The target is a pyridoxamine 5'-phosphate oxidase family protein from a Dehalococcoidia bacterium.

Target sequence: MESNSQRDRPHMPEGYGVGDPQYGFEPVEWTWVVEQMSEARSYWIATNRADGPPHVVPVWGLWLNDQFHFFSDPDSLKDRNIRRDPRTVVHLESGDHVVILEGQMLFHRATAEIVSAYESKYGISFGGELEEVYTLEMSKVIAWTESDFPKTATRWQF

Starting minibinder: MEEVREKVRRIKEKYGDEVKVEERKKGIRIKLYDPEVDQVAHVIVFYDGKVYVAGPDPSPEEEEVLEDIMRELKS

Modelled complex:
């Protein structure tokens, strides 16, 4: 949903100006982000340990309606970390097609739409037992292609 | 239903605290835990006999355990 965000460059020198065509600013489009996030089957999630070091593990997840969702086992360390400090980062596995989501996890009752899409994506029926989900309330998205990072580096702020 | 429960019981006896077992309406979840890495995968066995592995790809150590569990459930 592009209407609720501001797109710009992440940490570029001010001399690069958005209007300087000879340096070739070719931002990735939000539709490309949607495509990458939808096609991935696993994602990395970074959470905050109580004693400071990051905790980074892969998760299954769902991209739906421009939001990232995942189901967490309440016994897991990542779940304990999120309950203490909901600030998280989610990113793709690839260093070549990069999407990084920053925000805070919201724990809430899963809608039928979320459950149906998740079960369809992974081919598993959980028998009505997917009741609560985390949805990332994104504050920032950064994306680029490694092969053309100077031209493609793009940031959305929400 | 009884056959699945018996197999899962043998699995729990073999692995002890390395797995957690949760009975659900349509089947049983066998969760692998590593306190250093977190839960990465779990096995879902339905009472109708279908078996799945859910979650991202396991570590080599977890893969060996998962293969053993799958072998028991499919025997």
């Amino acid at each position: 949903m592009e209407s609720n965000s501001q797109r710009d460059r992440p940490h570029m020198p001010e001399g690069y100006g958005v209007g300087d065509p000879q340096y070739g600013f070719e931002p990735v489009e939000w539709t490309w982000v949607v495509e990458q996030m939808s096609e991935a089957r696993s994602y990395w999630i970074a959470t905050n340990r109580a004693d400071g070091p990051p905790h980074v593990v892969p998760v299954w997840g769902l991209w739906l309606n421009d939001q990232f969702h995942f189901f967490s086992d309440p016994d897991s360390l990542k779940d304990r970390n999120i309950r203490r400090d909901p600030r998280t980062v989610v990113h793709l596995e690839s260093g070549d097609h990069v999407v990084i989501l920053e925000g805070q996890m919201l724990f809430h009752r899963a809608t039928a739409e979320i459950v149906s899409a998740y079960e369809s994506k992974y081919g598993i029926s959980f028998g009505g037992e997917l009741e609560e989900v985390y949805t990332l309330e994104m504050s920032k998205v950064i994306a680029w292609t490694e092969s053309d990072f100077p031209k493609t580096a793009t940031r959305w702020q929400f | 239903m009884e056959e699945v429960r018996e197999k899962v019981r043998r699995i729990k006896e073999k692995y002890g605290d390395e797995v957690k077992v949760e009975e659900r309406k349509k089947g049983i979840r066998i969760k692998l835990y590593d306190p250093e890495v977190d839960q990465v995968a779990h096995v879902i066995v339905f009472y109708d006999g279908k078996v799945y592995v859910a979650g991202p790809d396991p570590s080599p150590e977890e893969e060996e355990v998962l293969e053993d569990i799958m072998r028991e459930l499919k025997s």

All structures and binding effects described here were computed, and none was measured.

## Mutant 1: V53Y

With V53Y in place, the binder appeared to underperform the starting design, the first baseline, in predicted binding. V53, on strand 4, only grazed target W60, and the mutant could not be placed reliably on the target. With so little contact to lose, the bulky ring may instead have disturbed the binder's own packing.

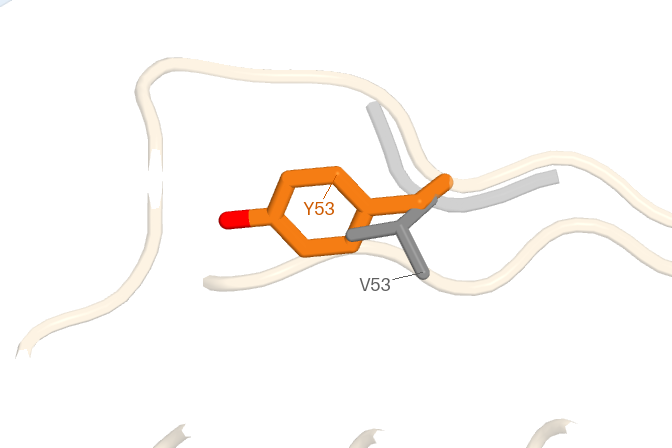
V53Y, with the old side chain gray and the new one orange; target residues, blue in other close-ups, are too distant to appear. Each close-up shows one of several predicted models, with close polar atoms joined by dashes; the text counts only contacts that most of the models share.

## Mutant 2: Y52V+P56I

With Y52V+P56I introduced, predicted affinity fell sharply. Y52 on strand 4 had rested against target I124, and P56 in the following loop against target P58, V59 and W60. No dependable binding mode remained. Shrinking the aromatic side chain or losing proline's rigidity could each have spoiled the fit to this largely nonpolar surface.

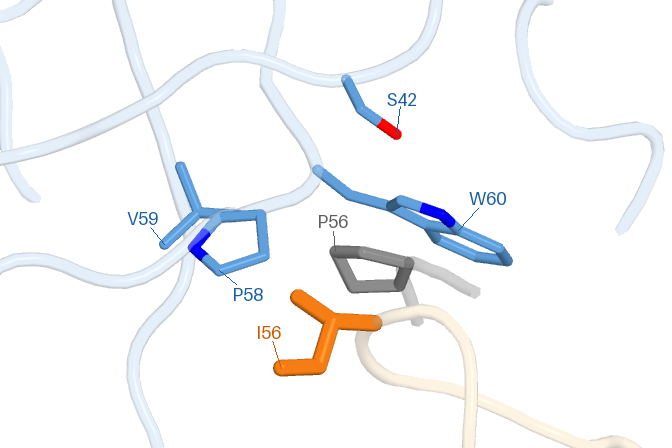
P56I with target S42, P58, V59 and W60.

## Mutant 3: D38L+A54V

In the modelled complex, D38L+A54V was strongly affinity-reducing. D38 on strand 3 had hydrogen-bonded to the backbone of target L77 and K78 and formed a salt bridge with K78, while A54 on strand 4 lay against target W60. The mutant's placement was uncertain. Leucine cannot make those polar bonds, though crowding by valine may also have contributed.

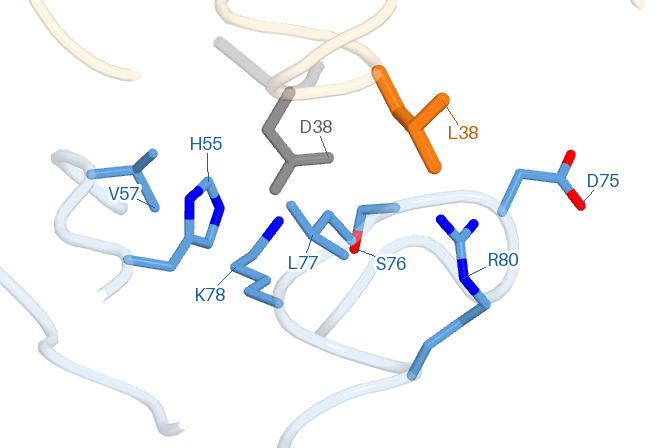
D38L with target H55, S76, L77 and K78 among its neighbours.

## Mutant 4: K31Q+A54F

The binder with K31Q+A54F was expected to bind far less avidly than the baseline, and it gave no convincing complex. Glutamine removed the strand 2 charge that had paired with target D73. Phenylalanine put a ring where just a methyl group had met target W60. Either could explain the loss.

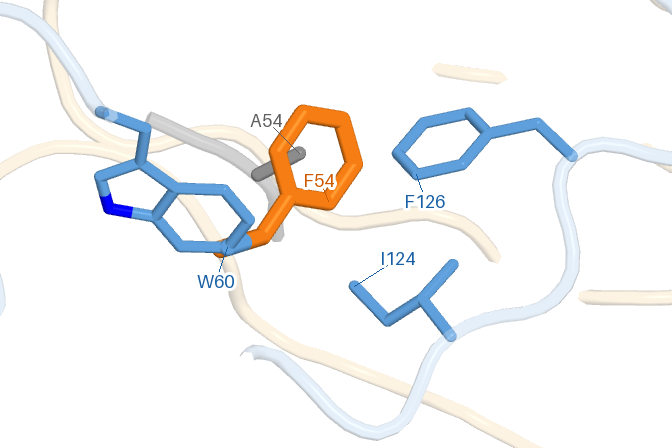
A54F with target W60, I124 and F126.

## Mutant 5: Y33A

The change was Y33A, and the predicted hold on the target became much looser. Y33 on strand 2 had only brushed target D75 and S76, yet the alanine version found no reliable position. Such light contacts do not explain so large a drop.

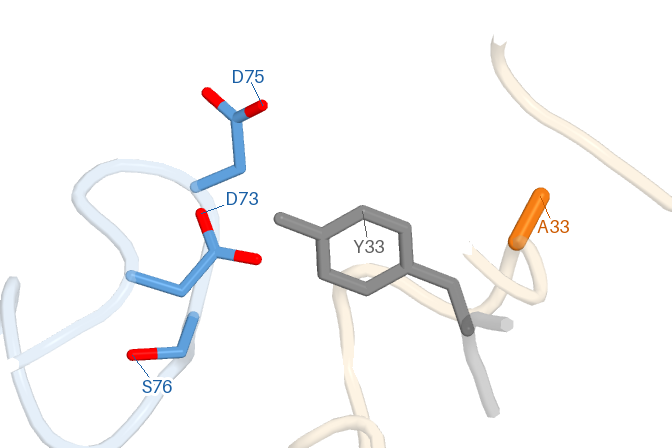
Y33A with target D73, D75 and S76.

## Mutant 6: Y33S

Y33S was flagged by the prediction as probably tighter than the baseline, and it was carried forward. Serine made no lasting target contact, but binder Y52 gained packing against target S125. Why serine helped where the similarly small alanine hurt is unclear from the contacts.

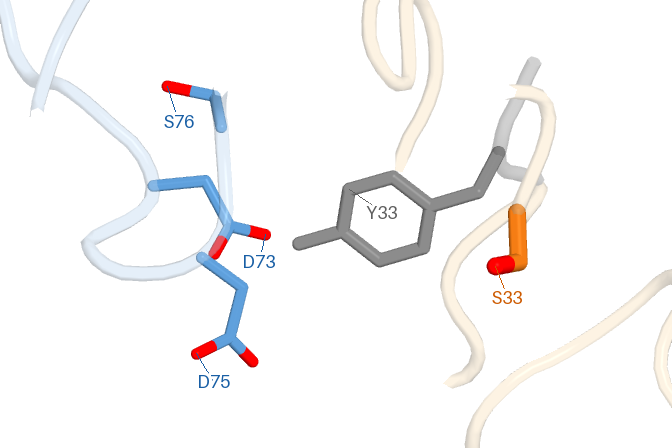
Y33S with target D73, D75 and S76.

## Mutant 7: K31R+F46Y

With K31R+F46Y in place, the modelled binder fell far short of the baseline and had no trustworthy orientation. K31 had formed a salt bridge with target D73, and F46 on strand 3 had covered target S125, F126 and G127. Both changes look conservative, but arginine's broader tip or tyrosine's added hydroxyl may not have fitted.

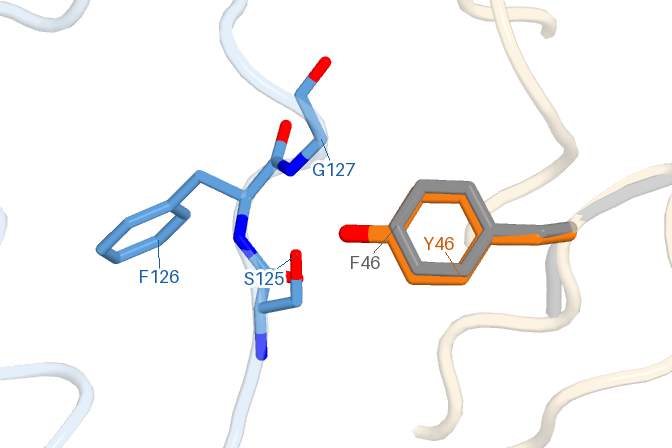
F46Y laid onto the baseline's pose, with target S125, F126 and G127.

## Mutant 8: K25L+G55L

With K25L+G55L introduced, computed affinity dropped steeply, leaving no well-defined complex. Both loop residues had hydrogen-bonded through their backbones, K25 to target E129 and G55 to target W60. Leucine retains those backbone groups, so the trouble was plausibly added bulk or an altered loop shape.

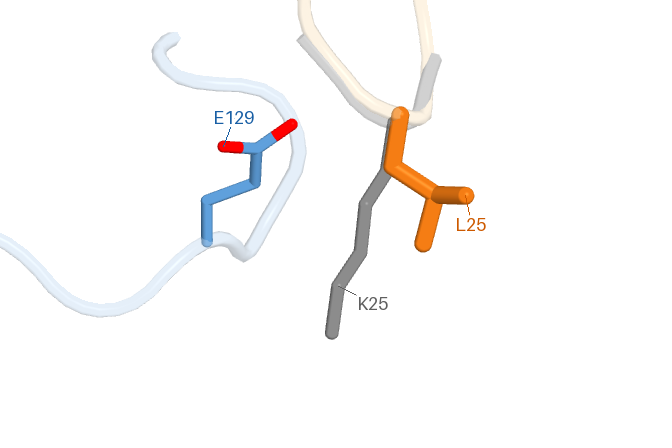
K25L laid onto the baseline's pose, with target E129.

## Mutant 9: R24Y+G55V

R24Y+G55V was predicted to be strongly affinity-reducing, and its binding mode was unresolved. R24 on strand 1 had formed salt bridges with target E129 and E131, which neutral tyrosine cannot replace. Valine also put a branched side chain on the binder's loop by target W60, so the two effects could not be separated.

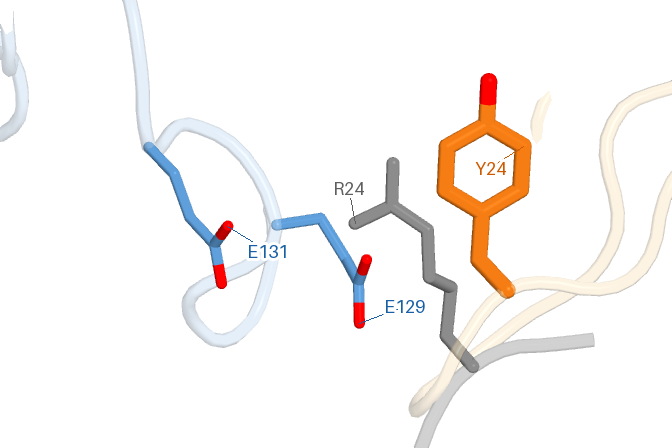
R24Y with target E129 and E131.

## Mutant 10: R29Q+H42F

The binder with R29Q+H42F was expected to bind less avidly than the baseline. R29 on strand 2 had paired with target E131, and H42 on strand 3 had hydrogen-bonded to target D73. Neither replacement kept a steady contact. Binder F46 also lost packing against target S125 and G127, as did binder Y52 against S125, suggesting a wider shift along that loop.

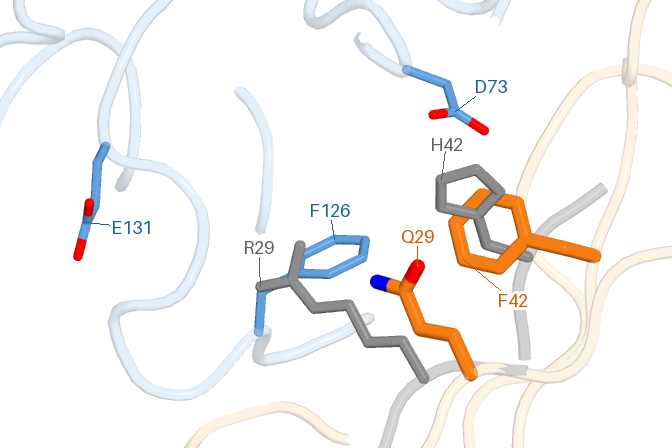
R29Q+H42F with target D73, F126 and E131.

## Mutant 11: S33Y+E62Q

The changes were S33Y+E62Q, and the predicted hold became tighter, making this the baseline. The restored Y33 leaned on target S76, and binder V40 gained contact with target D73. Position 62, on helix 2, had no steady target contact before or after. This design differed from the start only by E62Q, which points to an indirect benefit, perhaps less negative charge facing an acidic site.

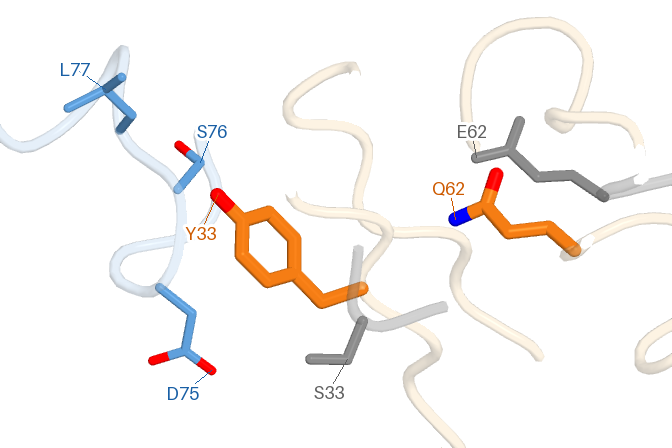
S33Y+E62Q with target D75, S76 and L77.

## Mutant 12: K25R+D38R

K25R+D38R was flagged as probably much looser in computed binding, with no credible placement. K25 had only skimmed target E129 in this baseline, whereas D38 nestled against target H55, S76 and L77 and bonded to K78. A long, positive side chain beside that target lysine is the likelier cause, although D38R was not tested alone.

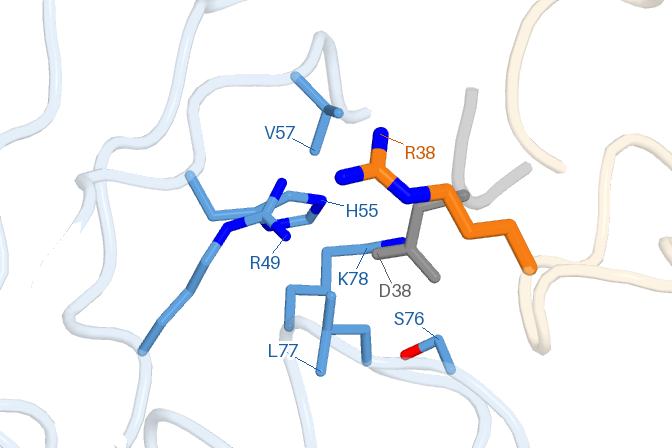
D38R laid onto the baseline's pose, with target R49, H55, V57, S76, L77 and K78.

## Mutant 13: G55F

With G55F in place, the binder was predicted to underperform the baseline by a wide margin. Its backbone hydrogen bond to target W60 survived, so keeping that bond was not enough. Together with the leucine and valine mutants, this single change suggests that the loop needs glycine's small size or backbone freedom.

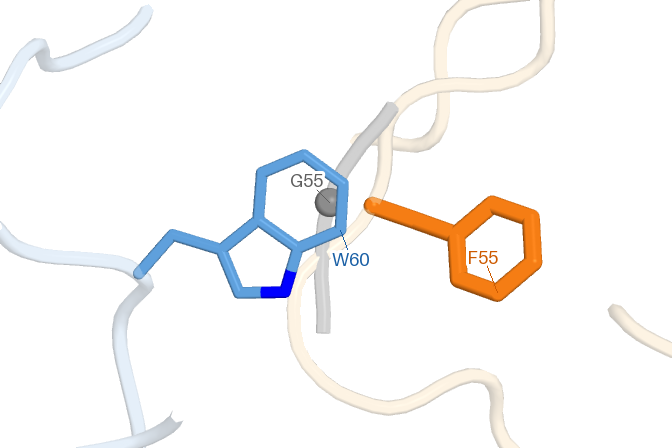
G55F with target W60.

## Mutant 14: A41I+H42I

With A41I+H42I introduced, predicted affinity rose, and both changes were kept. Neither strand 3 isoleucine touched the target consistently, and the hydrogen bond from H42 to target D73 disappeared. However, binder R29 now lay against target F126 and hydrogen-bonded to the E129 backbone, while binder Y33 bonded to the backbone of target L77.

Isoleucine favors strand geometry, so the pair may have steadied the sheet that presents those residues. Neither change can be credited alone.

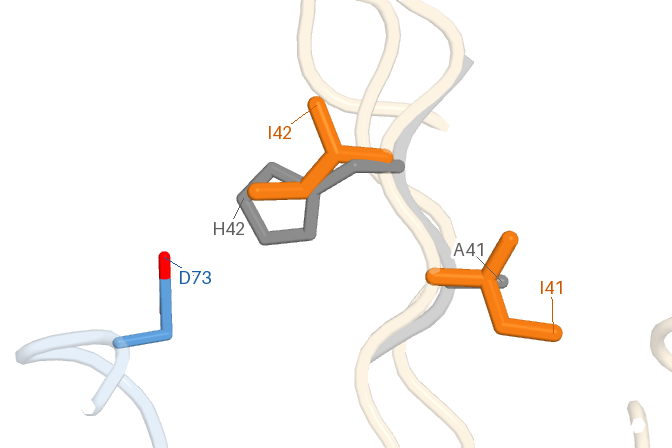
A41I+H42I with target D73.

## Mutant 15: K25E+F46H

In the modelled complex, K25E+F46H was roughly affinity-neutral and was not kept. E25 preserved the backbone bond to target E129 despite the charge reversal. H46 gave up packing on target F126 and G127 but hydrogen-bonded to the S125 backbone.

Binder R24 and R29 gained salt bridges with target E131, and binder K26 a backbone bond to E129. Meanwhile R29 lost its contacts with target F126 and E129, and binder K31 its bridge to target D75. Gains and losses seem to have cancelled.

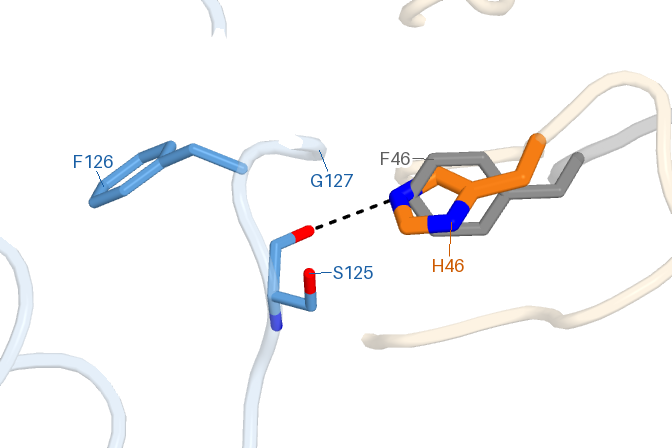
F46H with target S125, F126 and G127.

## Mutant 16: K25Q+D38E

The binder with K25Q+D38E was expected to bind less avidly than the baseline. Q25 kept the backbone bond to target E129. E38 still touched target L77 but paired with target R49, giving up aspartate's bonds to H55 and K78. Binder Q39 gained contacts with target V57 and P58, binder Y33 came off target S76, and binder R29 traded target F126 and E129 for E131. Glutamate's extra carbon may have overshot a site that fitted aspartate, though K25Q could have contributed.

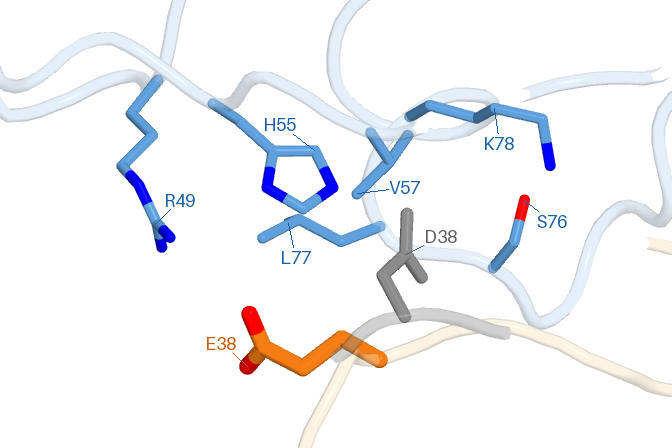
D38E with target R49, H55, V57, S76, L77 and K78.

## Mutant 17: K74L

The change was K74L, and the predicted hold was neither clearly tighter nor looser, so the baseline stayed. Neither side chain at this helix 2 position made steady contact with the target, consistent with the neutral result.

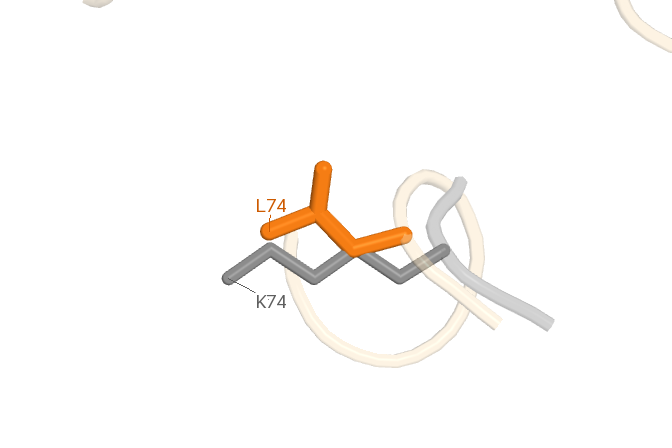
K74L, with no target residue near enough to show.

## What this target favors

The best design was mutant 14, carrying A41I+H42I+E62Q relative to the start and predicted to bind far better than it.

Final sequence: MEEVREKVRRIKEKYGDEVKVEERKKGIRIKLYDPEVDQVIIVIVFYDGKVYVAGPDPSPEQEEVLEDIMRELKS

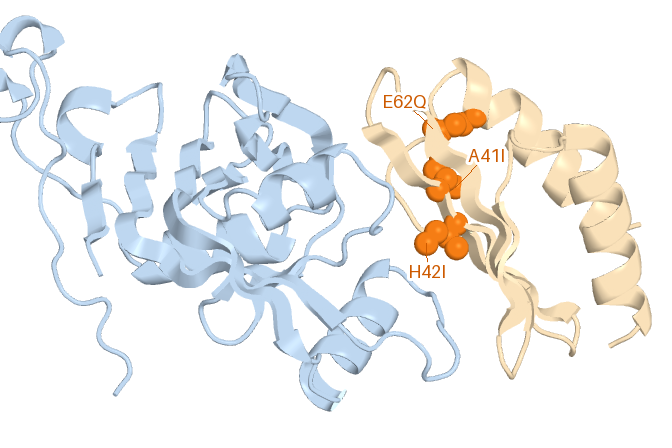
The final complex, with the target pale blue, the binder pale orange and the side chains of A41I+H42I+E62Q as orange spheres.

The predictions favor a binder sheet with a short acidic side chain, D38, bonding to target H55, K78 and the L77 backbone, and Y33 alongside at target S76. They favor basic residues facing the target's acidic loops: K20 and K31 toward the D73 and D75 patch, and R24 and R29 toward E129. Binder I44, F46 and Y52 supply nonpolar and aromatic packing along target G123 to G127, with histidine tolerated at 46 in one paired change. By target W60, the preference is for a compact G55 and P56 loop.

The clearest thing to avoid is bulk at binder position 55. Tyrosine at 53 and alanine at 33 also lowered predicted binding on their own, and every pair that replaced D38 or enlarged A54 fared worse. None of the retained changes made steady target contact, so the predictions favor preserving the main contact residues while tuning the positions that support them.